An arginine stood out in this site on a cupin type-2 domain-containing protein from an Acidimicrobiaceae bacterium: it offered a positive charge from a helix, amid a surface otherwise built from strands and loops. The binder facing it was a nanobody of 125 residues.

Target sequence: MSRTEFDRIRTEGGYDEPYVVDFAVRGNPEMHAHPFDAVLLMTSGEFTLKFESNEQQMRAGDLCMVEAGTLHAEVCNAGEAIAIAAARPVSS

Starting nanobody: QVQLVESGGGSVQAGGSLRLSCAASGTTFSIAYMGWFRQAPGKEREGVAALFRKYEAPYYADSVKGRFTVSLDNAKNTVYLQMNSLKPEDTALYYCAAVVDPFANAMRASDYDYWGQGTQVTVSA

The two are predicted to dock like this:
Amino acid sequence: MSRTEFDRIRTEGGYDEPYVVDFAVRGNPEMHAHPFDAVLLMTSGEFTLKFESNEQQMRAGDLCMVEAGTLHAEVCNAGEAIAIAAARPVSS
Amino acid sequence: QVQLVESGGGSVQAGGSLRLSCAASGTTFSIAYMGWFRQAPGKEREGVAALFRKYEAPYYADSVKGRFTVSLDNAKNTVYLQMNSLKPEDTALYYCAAVVDPFANAMRASDYDYWGQGTQVTVSA
């Protein structure tokens, strides 16, 4: 998926301006949840996104959406796992 | 730019209580997390408690759960740490910290961008 397509999805979905995140640095390998919706696009490297009952390998070009309150963990064994990521406030 | 000023540290006997305050100023609406960290002599700085500001969602270290409470006064841009049932091992320099990135780990010191100067808490046996 291209950056242009990601930015279209982000703006149409009401997501805020994105952050560059390296999950090799910022990854949390323990289960946690955020109080906001997230969308990310991998730009280089790889990591494993773990959920309670499954997991998903994330590589450059992969997009993922994580709803607020969803338990997940970020496991990175690579030297880098760079994404552009955006948050969206939970609306009623 | 965010500035943080801690207060409320002091000396207390084991079993006592203290309440720390951290007043934030500057571009405070951009803050995603506010957190309390501590560093004892010879130890690494560790996360104690944190809040996701927008929803006041708290995080606690296991060692303080049930004893410490983090809270926020949004009108004053001030975060509090109520510390009850204090133990000698709680003795440390306590820091307030803030980060604007919602993808930061709320309990990891290296993810925080803004830091106060610290307030000393000493708990005697």

Every structure and binding effect described here was computed, and none was measured. Numbering runs sequentially along each chain, without an antibody scheme.

In the starting model, that arginine, target R26, formed salt bridges with D101 and D111 of the binder's CDR3 loop. Binder P102 and F103 lay against a largely hydrophobic patch around target Y19 and F36, while F52 and Y55 of CDR2 covered target P35. This nanobody served as the first lead.

## Design 1: Y33F/D101R

Binder Y33, in CDR1, only brushed target H34 and F36, whereas D101 lay against target Y19 and paired with R26. Replacing both was predicted to be severely damaging, and no reliable binding geometry emerged. An arginine facing target R26 may have been repelled, although the lost hydroxyl at position 33 could also have mattered.

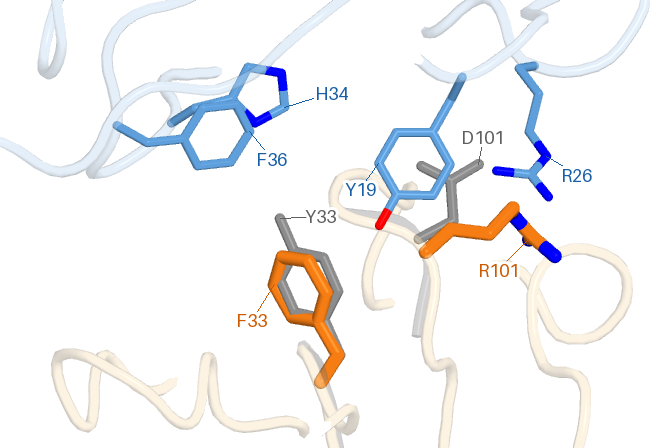
Y33F/D101R laid onto the earlier pose, with old side chains gray, new ones orange and target Y19, R26, H34 and F36 blue. These views use one predicted model apiece and draw its polar contacts as dashes; only those that persist from model to model count as bonds in the text.

## Design 2: Y33P/R108H

Y33 changed again, now alongside R108 of CDR3, which hydrogen-bonded to the target backbone at V25, R26 and G27. The predicted effect was strongly negative. The complex could not be modelled with confidence. Histidine probably lacked arginine's reach, and proline may have distorted CDR1.

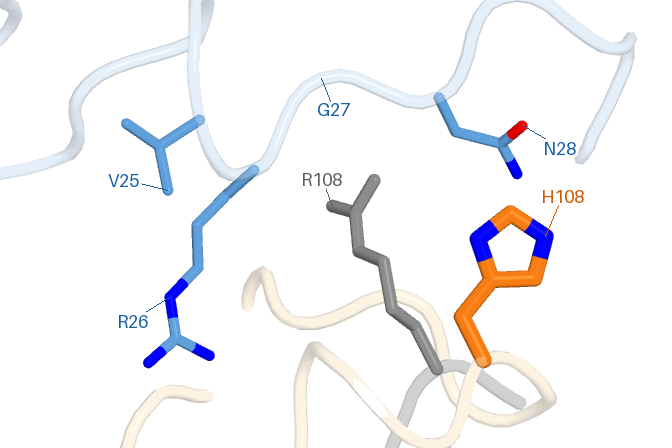
R108H beside target V25, R26, G27 and N28.

## Design 3: F52P/D101E

Binder F52 rested on target P35 and F36, and D101 formed a salt bridge to target R26. This pair was predicted to be highly damaging, leaving the nanobody's placement uncertain. Glutamate kept the charge, so backbone strain from proline was a plausible cause, but the longer acid could not be excluded.

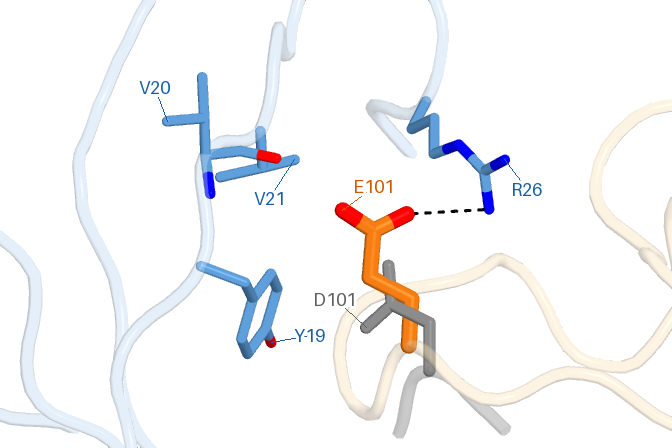
D101E near target Y19, V20, V21 and R26.

## Design 4: F52A

This single substitution removed the ring that covered target P35 and F36. It was predicted to be tolerated, with essentially no change, and the current lead stayed. Alanine only grazed target P35, suggesting that the ring's contacts were dispensable in the starting design.

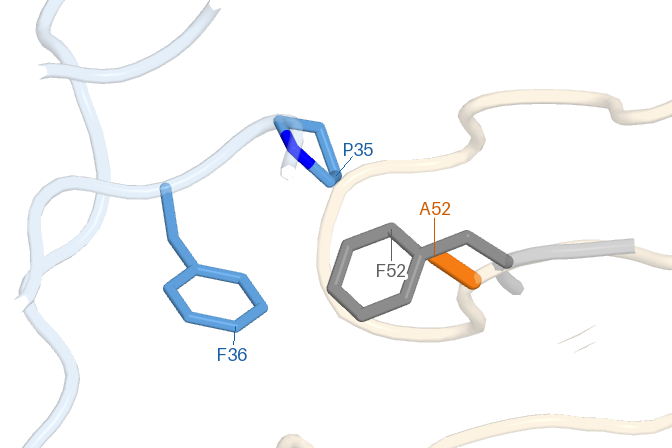
F52A opposite target P35 and F36.

## Design 5: P102E

In CDR3, P102 sat against the rings of target Y19 and F36. Glutamate here had a strongly negative predicted effect and gave no dependable model of the complex. It probably both loosened the loop and brought a charge onto an aromatic surface better suited to proline's nonpolar ring.

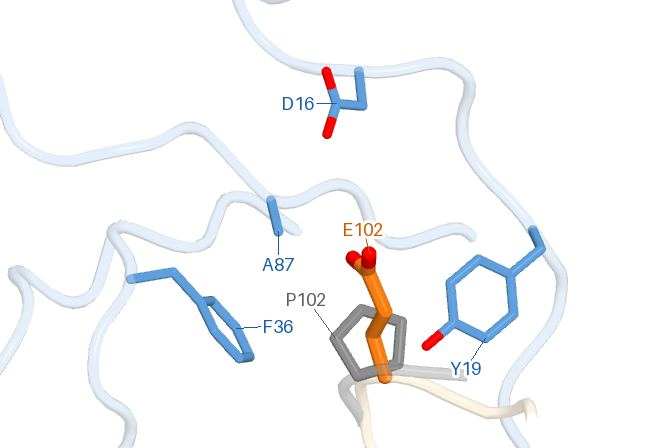
P102E among target D16, Y19, F36 and A87.

## Design 6: F52V

Valine replaced the binder phenylalanine lying over target P35 and F36. The substitution was predicted to be very damaging, and the binding mode became unclear. Since alanine had been tolerated, losing the ring could not explain this. Valine's branching next to the backbone may have fitted poorly.

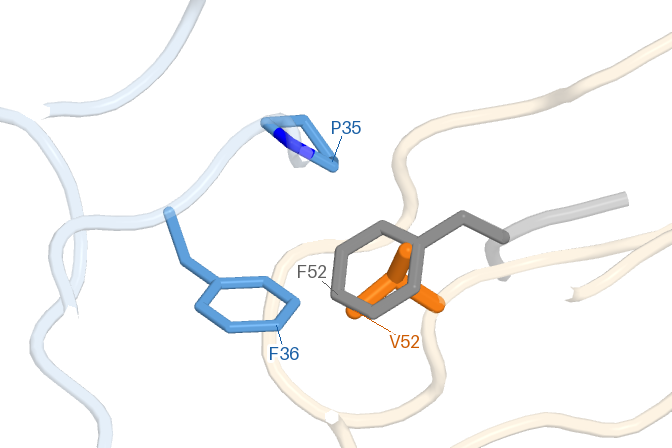
F52V beside target P35 and F36.

## Design 7: F52E

The same ring over target P35 and F36 next gave way to an acid. The predicted effect was roughly neutral, so the starting design remained the current lead. Glutamate still leaned on target P35, perhaps through its methylene groups, and like alanine it had no branch at the β-carbon.

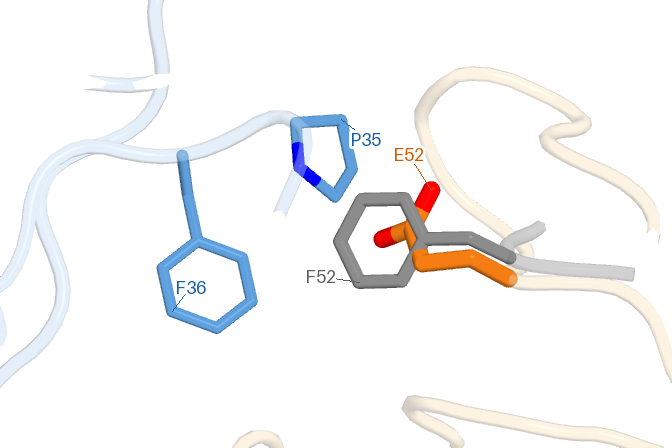
F52E facing target P35 and F36.

## Design 8: Y59R/F103Y

Y59 of CDR2 skimmed target A33 and P35, while F103 of CDR3 nestled among target Y19, V21, F36, A38 and A85 to A87. Changing both was predicted to be severely damaging. No trustworthy arrangement was found. A hydroxyl may have been costly to bury in that nonpolar pocket, though the new arginine could have shared the blame.

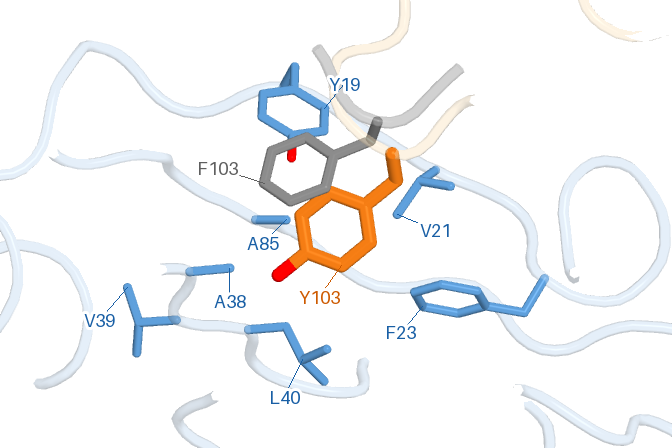
F103Y among target Y19, V21, F23, A38, L40 and A85.

## Design 9: K54Y

Binder K54, in CDR2, made only glancing contact with target P89. The predicted effect of tyrosine was negative, though less so than the earlier losses. The nanobody could not be placed reliably, and the lysine's sparse contacts did not explain why.

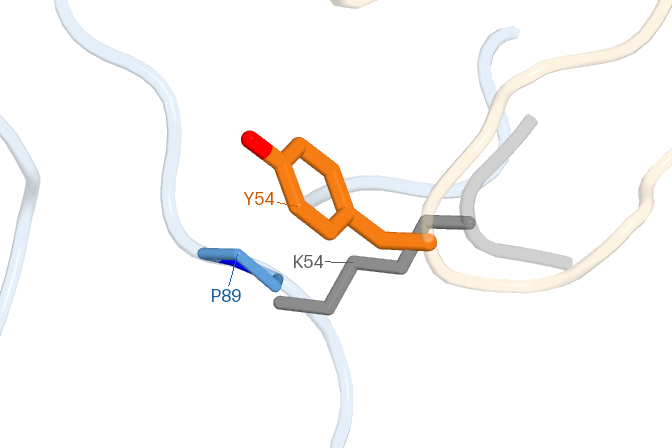
K54Y near target P89.

## Design 10: Y33M/Y59W

Two lightly engaged binder tyrosines changed together: Y33, near target H34 and F36, and Y59, near target A33 and P35. The combination was predicted to be highly damaging, with the interface left unresolved. Tryptophan may have been too bulky, or the ring at position 33 may have supported the binder's own loops.

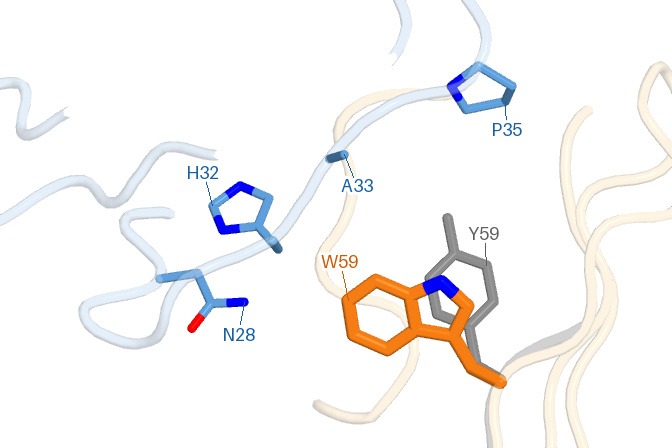
Y59W laid onto the earlier pose, with target N28, H32, A33 and P35.

## Design 11: Y59L

Binder Y59, with its faint contacts to target A33 and P35, was now replaced alone. Leucine was predicted to be advantageous, and this design became the current lead.

Binder L59 and Y33 both settled against target P35, and binder Y55 gained hydrogen bonds to target D16 and the backbone of A87. In exchange, binder F52 and Y55 lost their packing against P35, and binder V100 lost its backbone hydrogen bond to target Y19. The smaller hydrophobic side chain seemed to let the nanobody reseat itself around the proline.

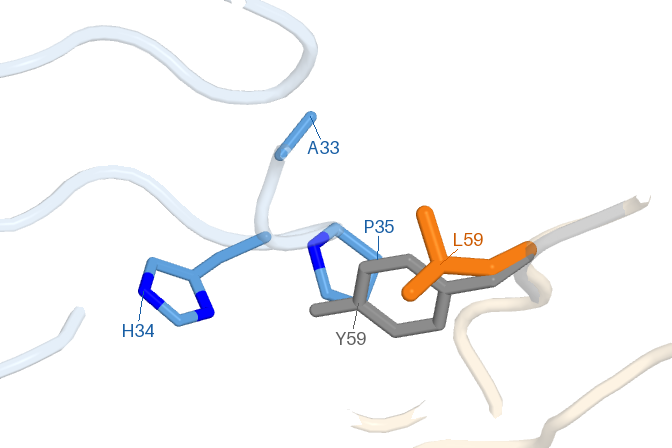
Y59L with the old binder laid onto the new pose, beside target A33, H34 and P35.

## Design 12: F52H

In the current lead, which carried Y59L, binder F52 rested on target F36. Histidine had a strongly negative predicted effect, and no convincing complex formed in the model. A polar ring may have suited this spot poorly, but glutamate had been tolerated in the earlier lead, so polarity alone was an incomplete explanation.

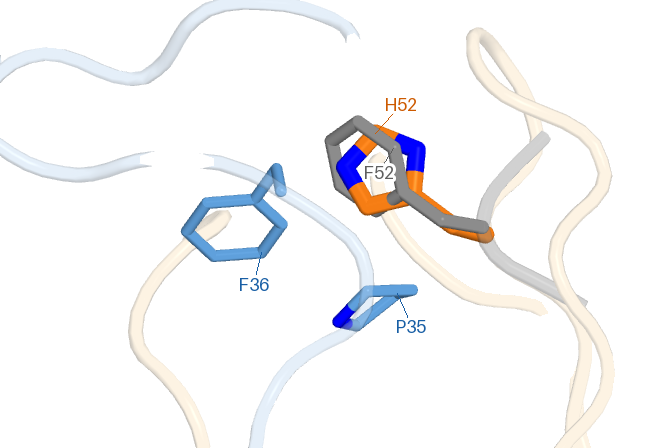
F52H next to target P35 and F36.

## Design 13: Y33D/Y55V

Binder Y33 now lay on target P35. Binder Y55 contacted target D16, F36 and A87 to P89, with hydrogen bonds to D16 and the A87 backbone. Losing both tyrosines was predicted to be very damaging, and the bound position was undefined. Valine could not supply those hydrogen bonds, and aspartate was probably a poor partner for proline.

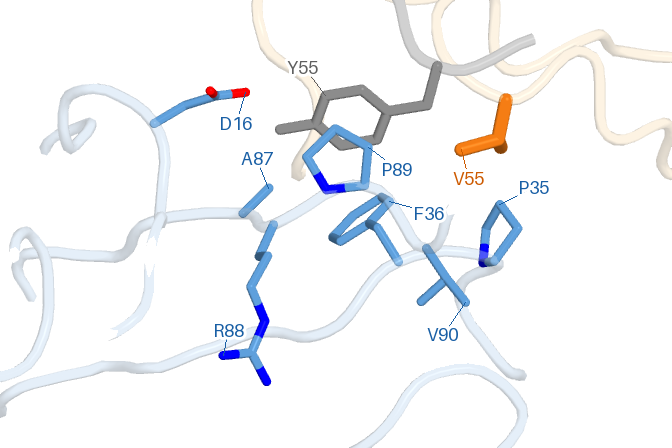
Y55V surrounded by target D16, F36, A87, R88 and P89.

## Design 14: D101F/D111E

Both of these CDR3 aspartates formed salt bridges with target R26. The predicted effect of replacing them was positive, and both substitutions joined Y59L in the current lead.

Binder F101 lay against target V21 and R26, while E111 only brushed target N28. The two salt bridges were gone, as was the contact of binder F103 with target A38. A ring covering valine and arginine may have been worth more than ion pairs that had to compete with water, although neither substitution was tested alone.

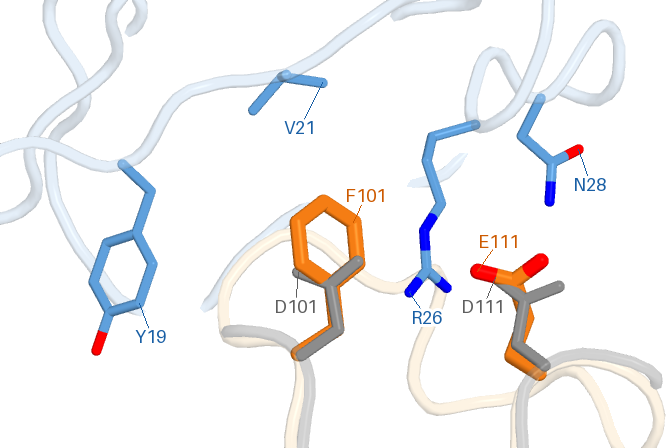
D101F/D111E with target Y19, V21, R26 and N28.

## Design 15: K54H/F101I

In this lead, binder K54 formed a salt bridge with target D16, and F101 covered target V21 and R26. The double substitution was predicted to be severely damaging and yielded no credible binding mode. Mostly neutral histidine would have weakened the ion pair, and isoleucine lacked a flat face to lay against arginine. Either could have been responsible.

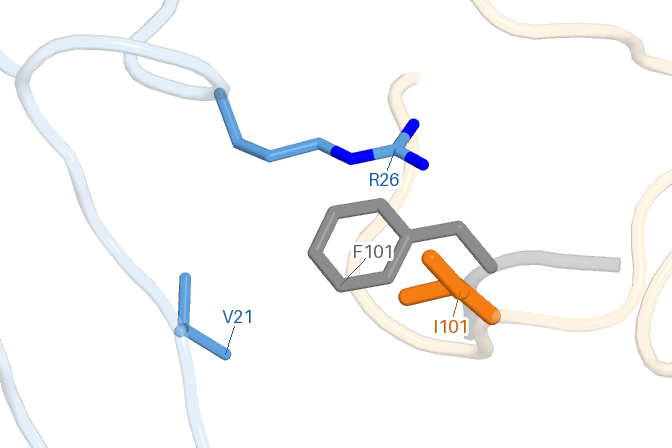
F101I opposite target V21 and R26.

## Design 16: F101E/R108Y

Binder F101, over target V21 and R26, changed together with R108, which by now formed a salt bridge with target E30. The predicted effect was negative. E101 scarcely reached target R26, Y108 rested against target E30, and binder N105 lost its contact with target N28. The acid at position 101 did not restore a salt bridge, so little seemed to offset the lost ring and ion pair.

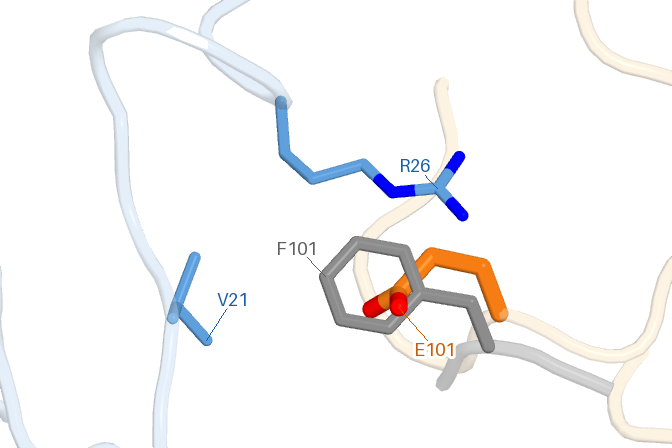
F101E beside target V21 and R26.

## Design 17: F29S/R108D

F29 of CDR1 had no persistent contact with the target, while binder R108 paired with target E30. These substitutions were predicted to be strongly advantageous, and both entered the current lead.

S29 likewise made no lasting contact. D108 hydrogen-bonded to target N28 but sat near the like charge of target E30, normally an unfavorable arrangement. The contacts therefore did not explain so large a gain. The shorter side chain may have fitted better, or serine may have acted indirectly through the shape of CDR1.

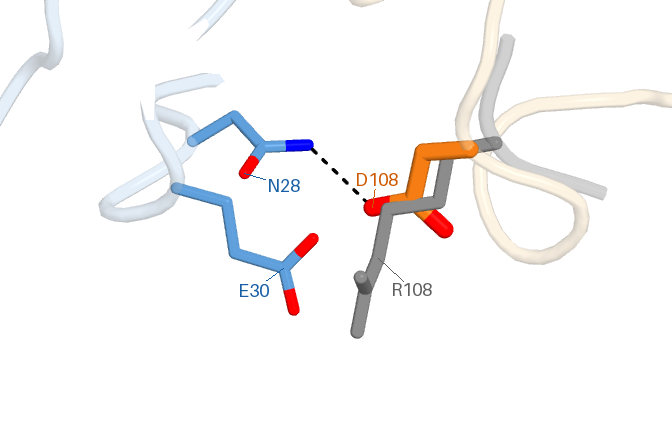
R108D near target N28 and E30.

## Design 18: A57T/F103D

A57 of CDR2 touched target P35, and binder F103 filled the pocket formed by target Y19, F36 and A85 to A87. This pair had a strongly negative predicted effect, with no reliable interface to inspect. Burying a charge in place of the ring was the likeliest cause, though threonine may also have crowded target P35.

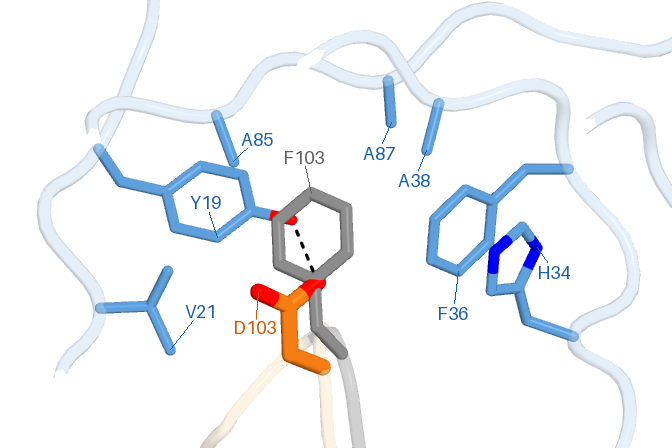
F103D among target Y19, V21, F36, A38, A85 and A87.

## Design 19: F52K/P102F

Binder F52 leaned on target F36, and binder P102 on target Y19. Substituting both was predicted to be highly damaging, and the nanobody's orientation remained uncertain. Phenylalanine may have disrupted a compact turn in CDR3, but its effect could not be separated from that of lysine.

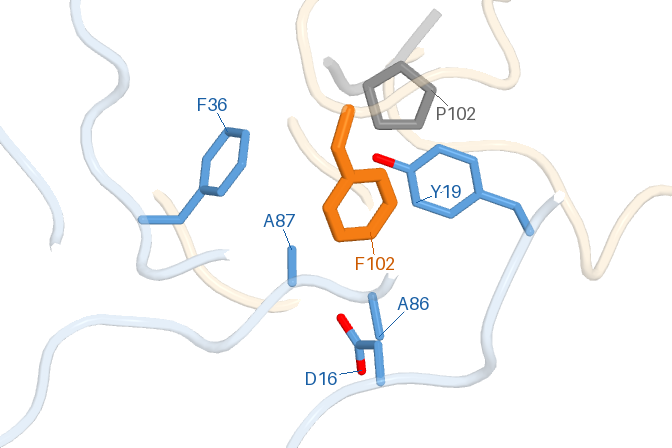
P102F with target D16, Y19, F36, A86 and A87.

## What the predictions favored

The best design was design 17, carrying F29S/Y59L/D101F/R108D/D111E. Its predicted advantage over the starting nanobody was large, and its interface was modelled with confidence.

Final sequence: QVQLVESGGGSVQAGGSLRLSCAASGTTSSIAYMGWFRQAPGKEREGVAALFRKYEAPLYADSVKGRFTVSLDNAKNTVYLQMNSLKPEDTALYYCAAVVFPFANAMDASEYDYWGQGTQVTVSA

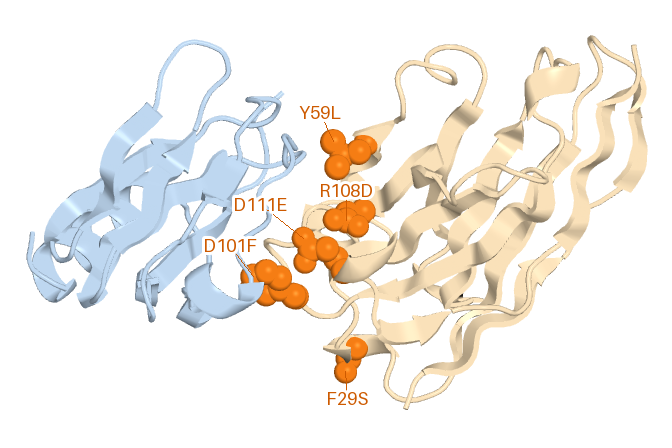
The whole final complex, with the target pale blue, the binder pale orange and the side chains that differ from the start as orange spheres.

The predictions favored a hydrophobic center in CDR3: an aromatic ring at position 101 over target Y19, V21 and R26, proline at 102 against Y19, and phenylalanine at 103 in the pocket of Y19, F36 and A85 to A87. Beside it they favored a polar edge, where binder D108 and E111 hydrogen-bonded to target N28 and binder N105 touched target N28 and H32. Salt bridges to target R26 were not required. The substitutions at 101 and 111, like those at 29 and 108, were supported only as pairs.

Around target P35, the preferred binder offered Y33, a small A57 and leucine at 59, the only gain traced to a single substitution. Binder K54 and Y55 supplied a positive charge and a hydrogen bond to target D16. Binder F52 covered target F36, and although alanine or glutamate could replace it in the starting design, valine there and histidine in a later lead were damaging.

The predictions also argued against glutamate at binder position 102 and tyrosine at 54. On the weaker evidence of paired substitutions, they disfavored adding polarity at 103 or giving up the tyrosines at 33 and 55.